The starting design is a 119-residue nanobody that sits against a largely helical face of FliS, a flagellar secretion chaperone from Bacillota.

Target sequence: MFKENNPYKRYRQTQVETAGPLELIIMLYDGAIRFCNQAKLAIEEKNLNQANQMLQRAQDIIDELNINLNMEAGEIAVNLRSLYQFISTKLVEANIKKDLTLLNQMIALLTDLRSSWVELQSSQKQVASVGE

Starting nanobody: QVQLVESGGGLVQAGGSLRLSCTASGRTSGILQMAWFRQAPGKEREFLATVLWLSGHAYYMDSVKGRFTISRDKGKNTVYLQMDSLKPEDTAVYYCTATIYRGGLRSYWGQGTQVTVSS

Residues are numbered sequentially along each chain, not by an antibody scheme. Every structure and every change in binding here is a computer prediction, with nothing measured at the bench.

The binder uses all three CDR loops. From CDR1, L32 lies against the target's L80, S116, W117 and L120. From CDR2, H57 and Y59 hydrogen-bond to the target's D112. From CDR3, T97 and T99 hydrogen-bond to the target's N79, while Y101 and L105 rest on its W117. The framework joins in too, with D62 forming a salt bridge to the target's K90.

Each mutant carries a pair of swaps in the binder and is compared with the incumbent, the best design so far.

Is Y101L with G103V bad news for binding? Yes, the prediction is far worse. The binder's Y101 lies against the target's L22, W117 and Q124, while G103 only grazes Q124. Leucine gives up the aromatic ring, and valine stiffens a flexible spot in the loop. Either could be responsible, and the mutant has no reliable pose to inspect.

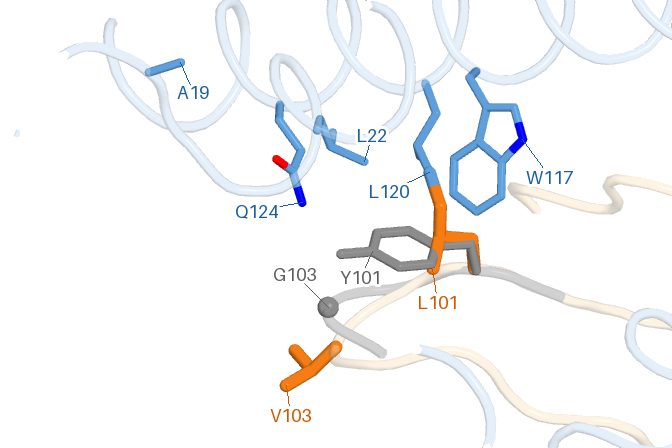
Y101L and G103V near the target's L22, W117 and Q124, with old side chains in gray, new ones in orange and target residues in blue. These views use one predicted model apiece and draw its polar contacts as dashes; only those that persist from model to model count as bonds in the text.

Does T99N with L105V raise, lower or preserve binding? It lowers predicted binding sharply, leaving no trustworthy pose. The binder's L105 reaches the target's L69, A77, L80 and W117, and the shorter valine may fall short of that greasy patch. Asparagine could also upset the hydrogen bond T99 makes to the target's N79.

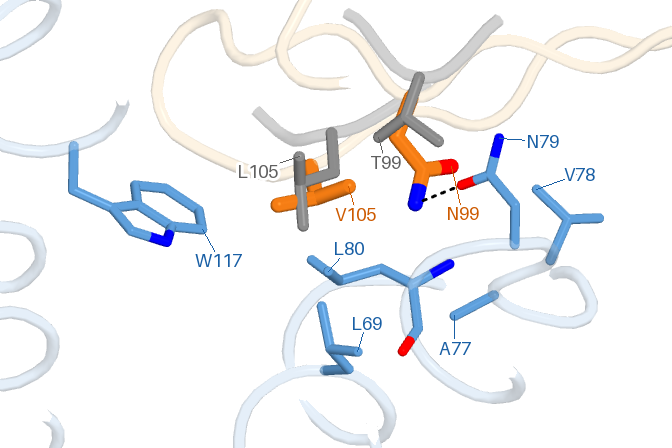
L105V and T99N with the target's L69, A77, N79, L80 and W117.

Would you expect Q33Y with Y101S to destabilise the complex? Yes, it is predicted to be much less stable, and the binder's placement becomes uncertain. Serine keeps a hydroxyl but has little surface to lay against the target's L22 and W117. Meanwhile, a bulky tyrosine may not fit where Q33 meets the target's N79.

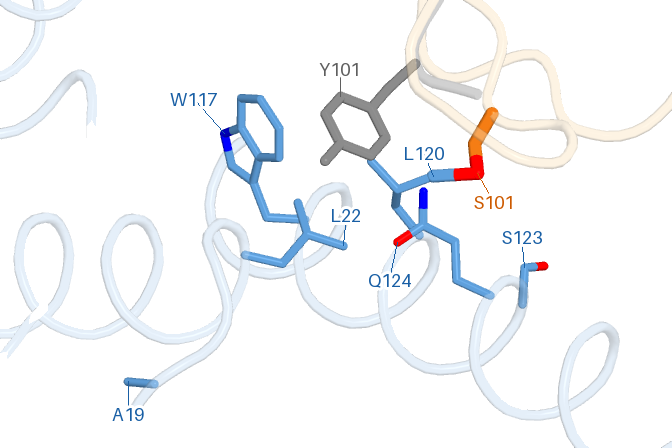
Y101S with the target's L22, W117, L120 and Q124.

Do T50S and R102I spell trouble? Yes, the modelled outcome is far worse, with no convincing pose. The binder's T50 touches the target's L83, and serine removes a methyl group that could support that contact. R102 hardly meets the target, just brushing Q124. These modest contacts don't readily explain so large a drop.

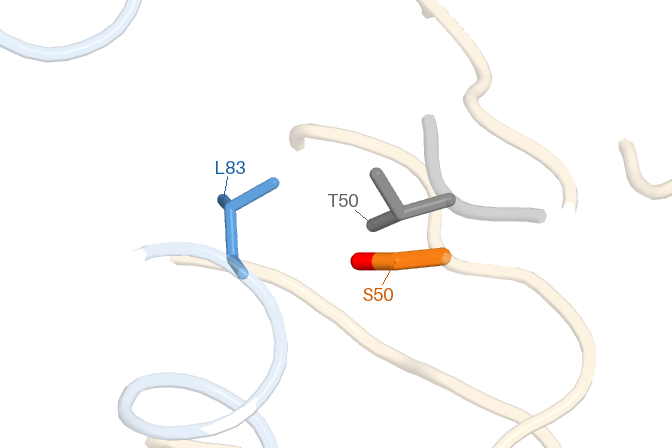
T50S beside the target's L83.

Which way does binding move with L52F and Y59K? Steeply down, by prediction, and the pose is no longer dependable. The binder's L52 nestles against the target's D112 and L113, where a ring may be too large. Y59 both covers the target's L109 and hydrogen-bonds to D112. Lysine might pair with that aspartate, but it is a poor stand-in for a rigid aromatic surface.

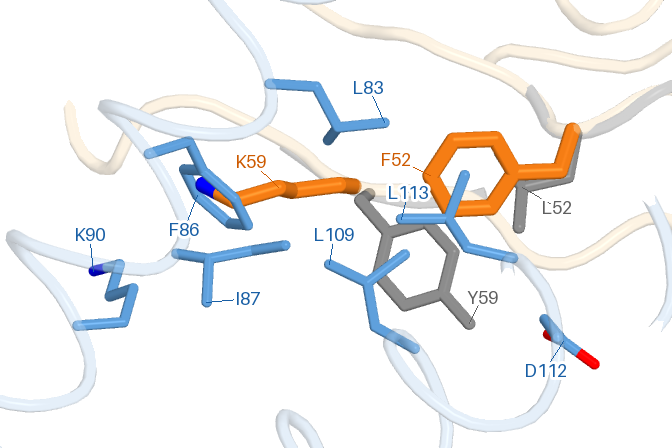
L52F and Y59K, laid onto the incumbent's pose, near the target's L109, D112 and L113.

Should L54I with T97D unsettle the complex? No, it is likely stabilised. Where the binder's L54 touches the target's S115, isoleucine meets S116 and E119 instead. D97 only skims the target's V78 and N79, and the hydrogen bonds from positions 97 and 99 to N79 disappear, although the binder's A35 now rests against that residue. The contacts offer no clear reason for the gain, and neither swap can claim it alone. Both are carried forward in the new incumbent.

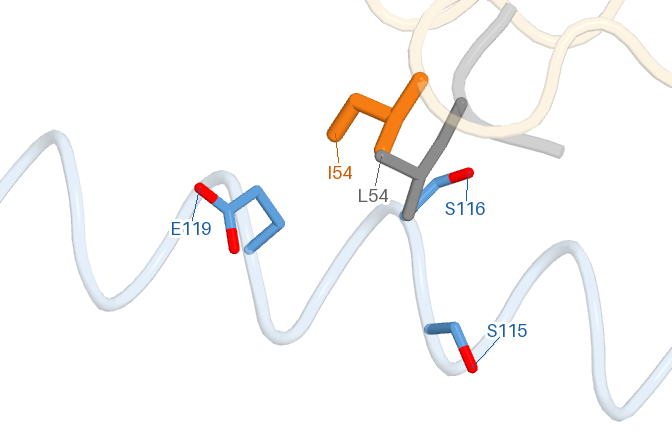
L54I with the target's S115, S116 and E119.

Is it bad news to combine L32Y with Y101L? Yes, predicted binding falls a long way, and no credible pose emerges. The binder's L32 sits among the target's L80, S116, W117 and L120, where tyrosine could be crowded. At the same time, position 101 loses the ring that lies on the target's L22 and W117. Y101L has now fared badly with different partners, which casts suspicion on it without clearing L32Y.

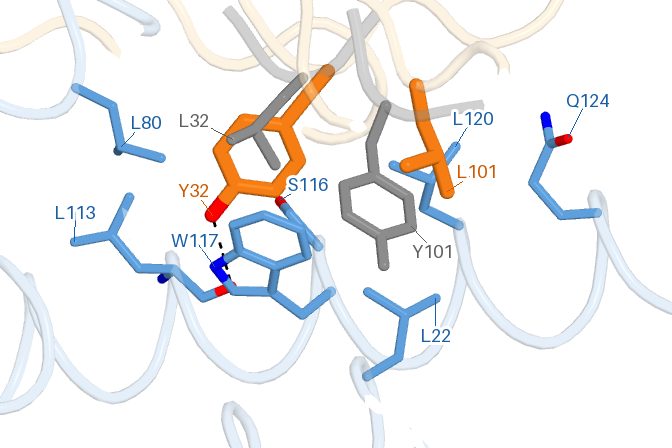
L32Y and Y101L among the target's L22, L80, W117, L120 and Q124.

Do Y59F and T99S strengthen binding, weaken it or leave it alone? They weaken it greatly in the prediction, which settles on no firm pose. Each swap is tiny: phenylalanine drops the hydroxyl that Y59 offers the target's D112, and serine drops a methyl from T99. Since T99 scarcely touches the target's N79 and L80 in this incumbent, the lost hydrogen bond is the more tempting explanation, though it isn't tested alone.

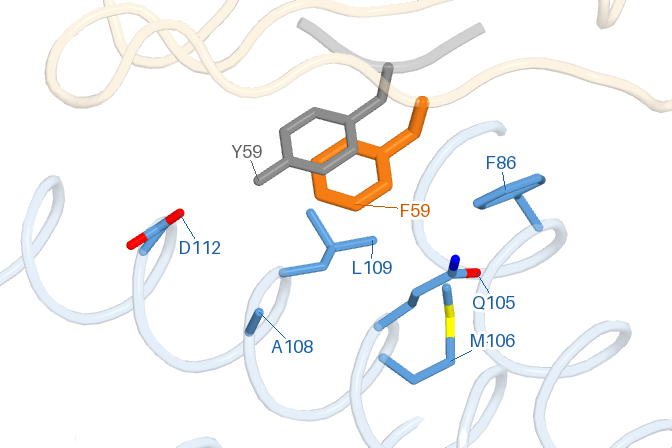
Y59F near the target's F86, L109 and D112.

Would L32Q with H57N loosen the complex? No, it is expected to be more stable. Glutamine at 32 gives up the target's L80 but stays against W117 and L120 and adds a hydrogen bond to S116. A slim chain with a polar tip seems to suit this mixed surface. N57 keeps the histidine's hydrogen bond to the target's D112 with a smaller side chain.

Elsewhere, the binder's F47 picks up the target's L83 and T99 regains its bond to N79, while I54 slips off S116 and L105 off A77. The credit belongs to the pair, and both swaps join the incumbent.

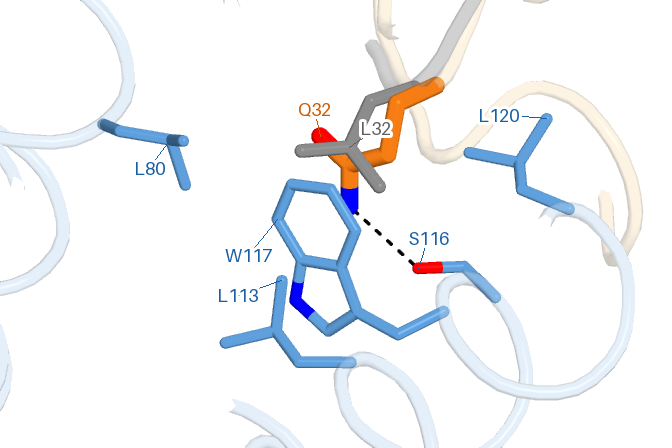
L32Q with the target's L80, S116, W117 and L120.

Does the binder suffer from I54W with L105R? Yes, heavily, according to the prediction, and its position can't be trusted. The binder's L105 rests on the target's L80 and W117, so arginine would bring a charge into a hydrophobic patch. Tryptophan also adds a great deal of bulk where I54 meets the target's E119.

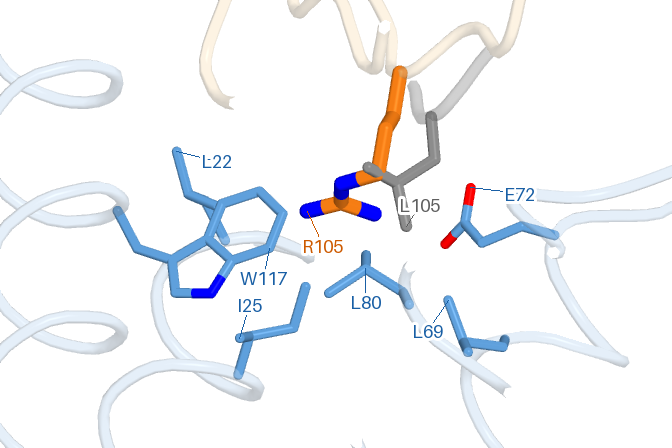
L105R, laid onto the incumbent's pose, near the target's L69, E72, L80 and W117.

Does binding go up, go down or hold steady with Q33L and L105M? Predicted binding goes up. The binder's Q33 touches the target's N79, and leucine keeps that contact while extending to L80 and L83, plausibly a better match for those oily neighbours. M105 holds on to the target's L80 and W117. Unlike valine or arginine, it is both long and nonpolar.

The surroundings shift as well. The binder's T50 gains a hydrogen bond to the target's N79, Y101 meets L120 and S107 meets A77. Hydrogen bonds from D97 and T99 to N79 are lost, as is the one from Q32 to S116, so the design can evidently do without them. This mutant becomes the incumbent, with both swaps kept.

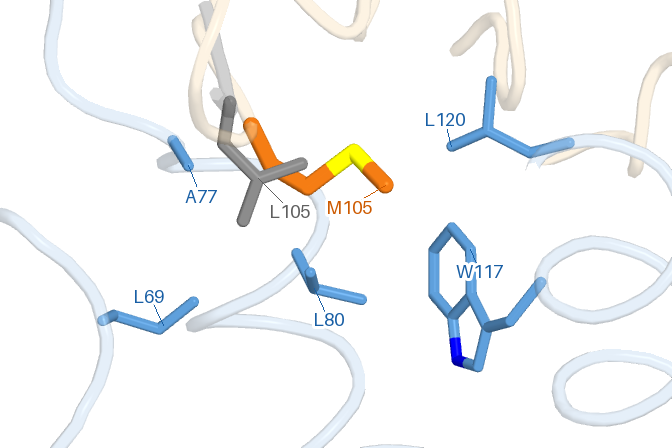
L105M with the target's A77, L80, W117 and L120.

Would you expect a shakier complex from L52W with S107N? Yes, the computed result is far worse and lacks a reliable pose. Tryptophan, like phenylalanine before it, may overfill the space by the target's D112 and L113. The binder's S107 tucks against the target's A77 and hydrogen-bonds to the backbone of V78, a close approach that asparagine may be unable to copy.

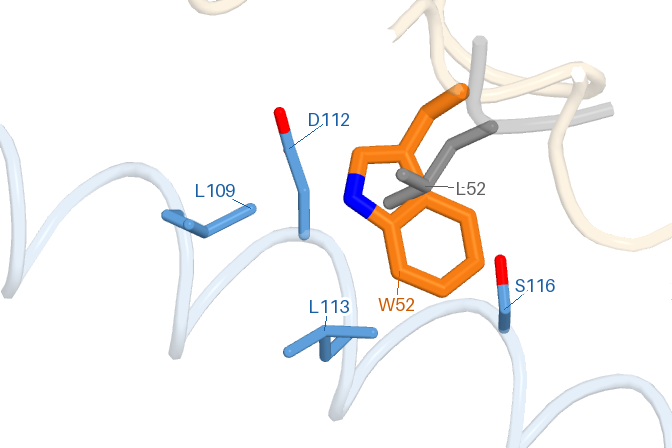
L52W with the target's L109, D112, L113 and S116.

Are T99A and Y101Q bad news together? Yes, binding is predicted to be worse, though the drop is less severe than with the other replacements of Y101. Glutamine keeps contact with the target's L120 but loses Q124. Alanine at 99, like the threonine, is only in glancing contact with the target's N79.

Nearby, the binder's M105 leaves the target's L80 for A77, S107 loses its packing on A77, and T50 loses its bond to N79 as D97 moves against it. A loop that seats less well without the ring is a reasonable reading, but T99A may contribute.

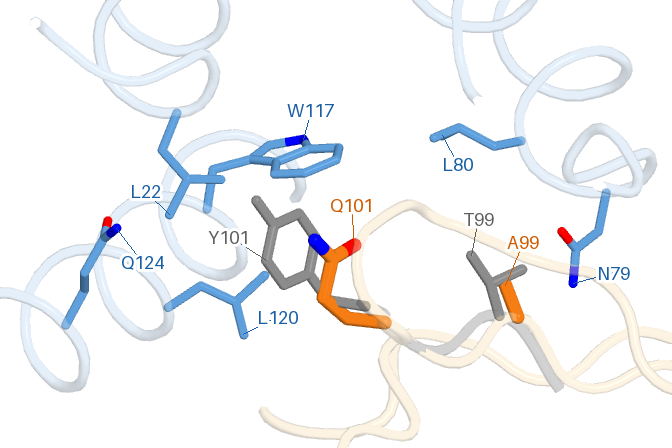
Y101Q and T99A with the target's N79, W117, L120 and Q124.

Do M34L and S107L lift binding, cut it or preserve it? They cut predicted binding drastically, and the pose is left in doubt. The binder's M34 has little contact beyond a brush with the target's N79, though changing it could alter the nanobody's own packing. Leucine at 107 is larger than serine and has no hydroxyl to offer the backbone of the target's V78. Together with S107N, this suggests a spot with little spare room.

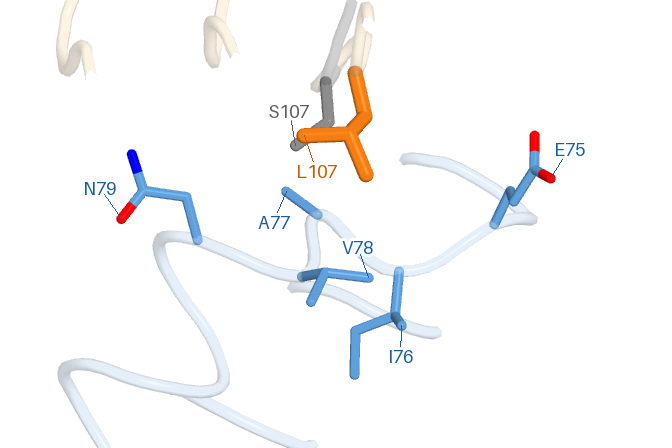
S107L beside the target's I76, A77, V78 and N79.

Is the complex destabilised by A35Y with Y59P? Yes, it is likely far less stable. Where the binder's A35 touches the target's N79, tyrosine also reaches L80 and hydrogen-bonds to its backbone. The binder's A98 and T99 gain bonds to N79, but L33 moves from N79 and L80 to L113, and F37 loses V78.

P59 still touches the target's L109 but cannot hydrogen-bond to D112, and proline may distort the binder's strand. The new contacts apparently fail to offset these disruptions.

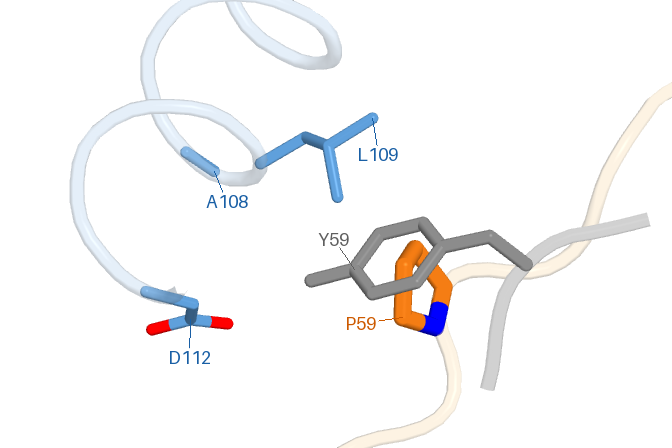
Y59P with the target's A108, L109 and D112.

The best design overall is therefore the incumbent carrying L32Q, Q33L, L54I, H57N, T97D and L105M. It is predicted to bind far better than the start, and its interface is modelled with confidence.

Final nanobody: QVQLVESGGGLVQAGGSLRLSCTASGRTSGIQLMAWFRQAPGKEREFLATVLWISGNAYYMDSVKGRFTISRDKGKNTVYLQMDSLKPEDTAVYYCDATIYRGGMRSYWGQGTQVTVSS

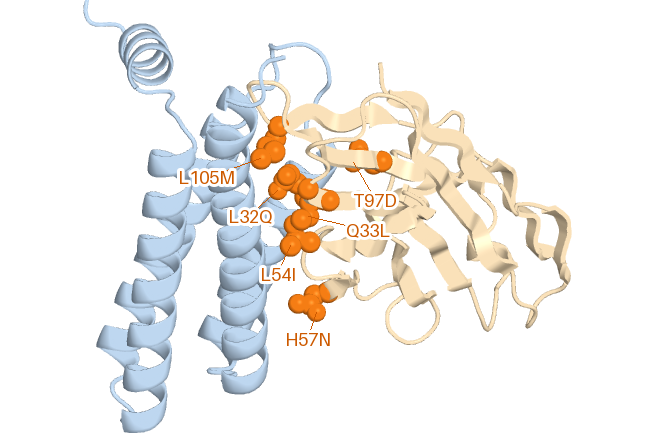
The whole final complex, with the target in pale blue, the binder in pale orange and the side chains that differ from the start as orange spheres.

So what does FliS want from a binder? The predictions favor covering its L80, L83, W117 and L120 with medium-sized side chains: leucine at binder position 33, methionine at 105 and glutamine at the partly polar site around 32. They also favor keeping Y101, which lies against the target's L120 and Q124. The binder's framework supports this, with F37, F47, M61 and W109 spread over the target's V78 to F86, and D62 paired with K90.

The target's polar groups call for well-placed hydrogen-bond partners. Its D112 is met by the binder's S55, N57 and Y59, and every mutant that replaces Y59 is predicted to be far worse. Its N79 is met by the binder's T50, and the backbones of its A73 and V78 by R106 and S107.

Because the swaps come in pairs, the warnings are inferences. Still, the predictions argue against aromatic bulk at binder positions 32, 33, 35, 52 and 54, a short or charged residue at 105, anything larger than serine at 107, and giving up T99 or either interface tyrosine, Y59 or Y101.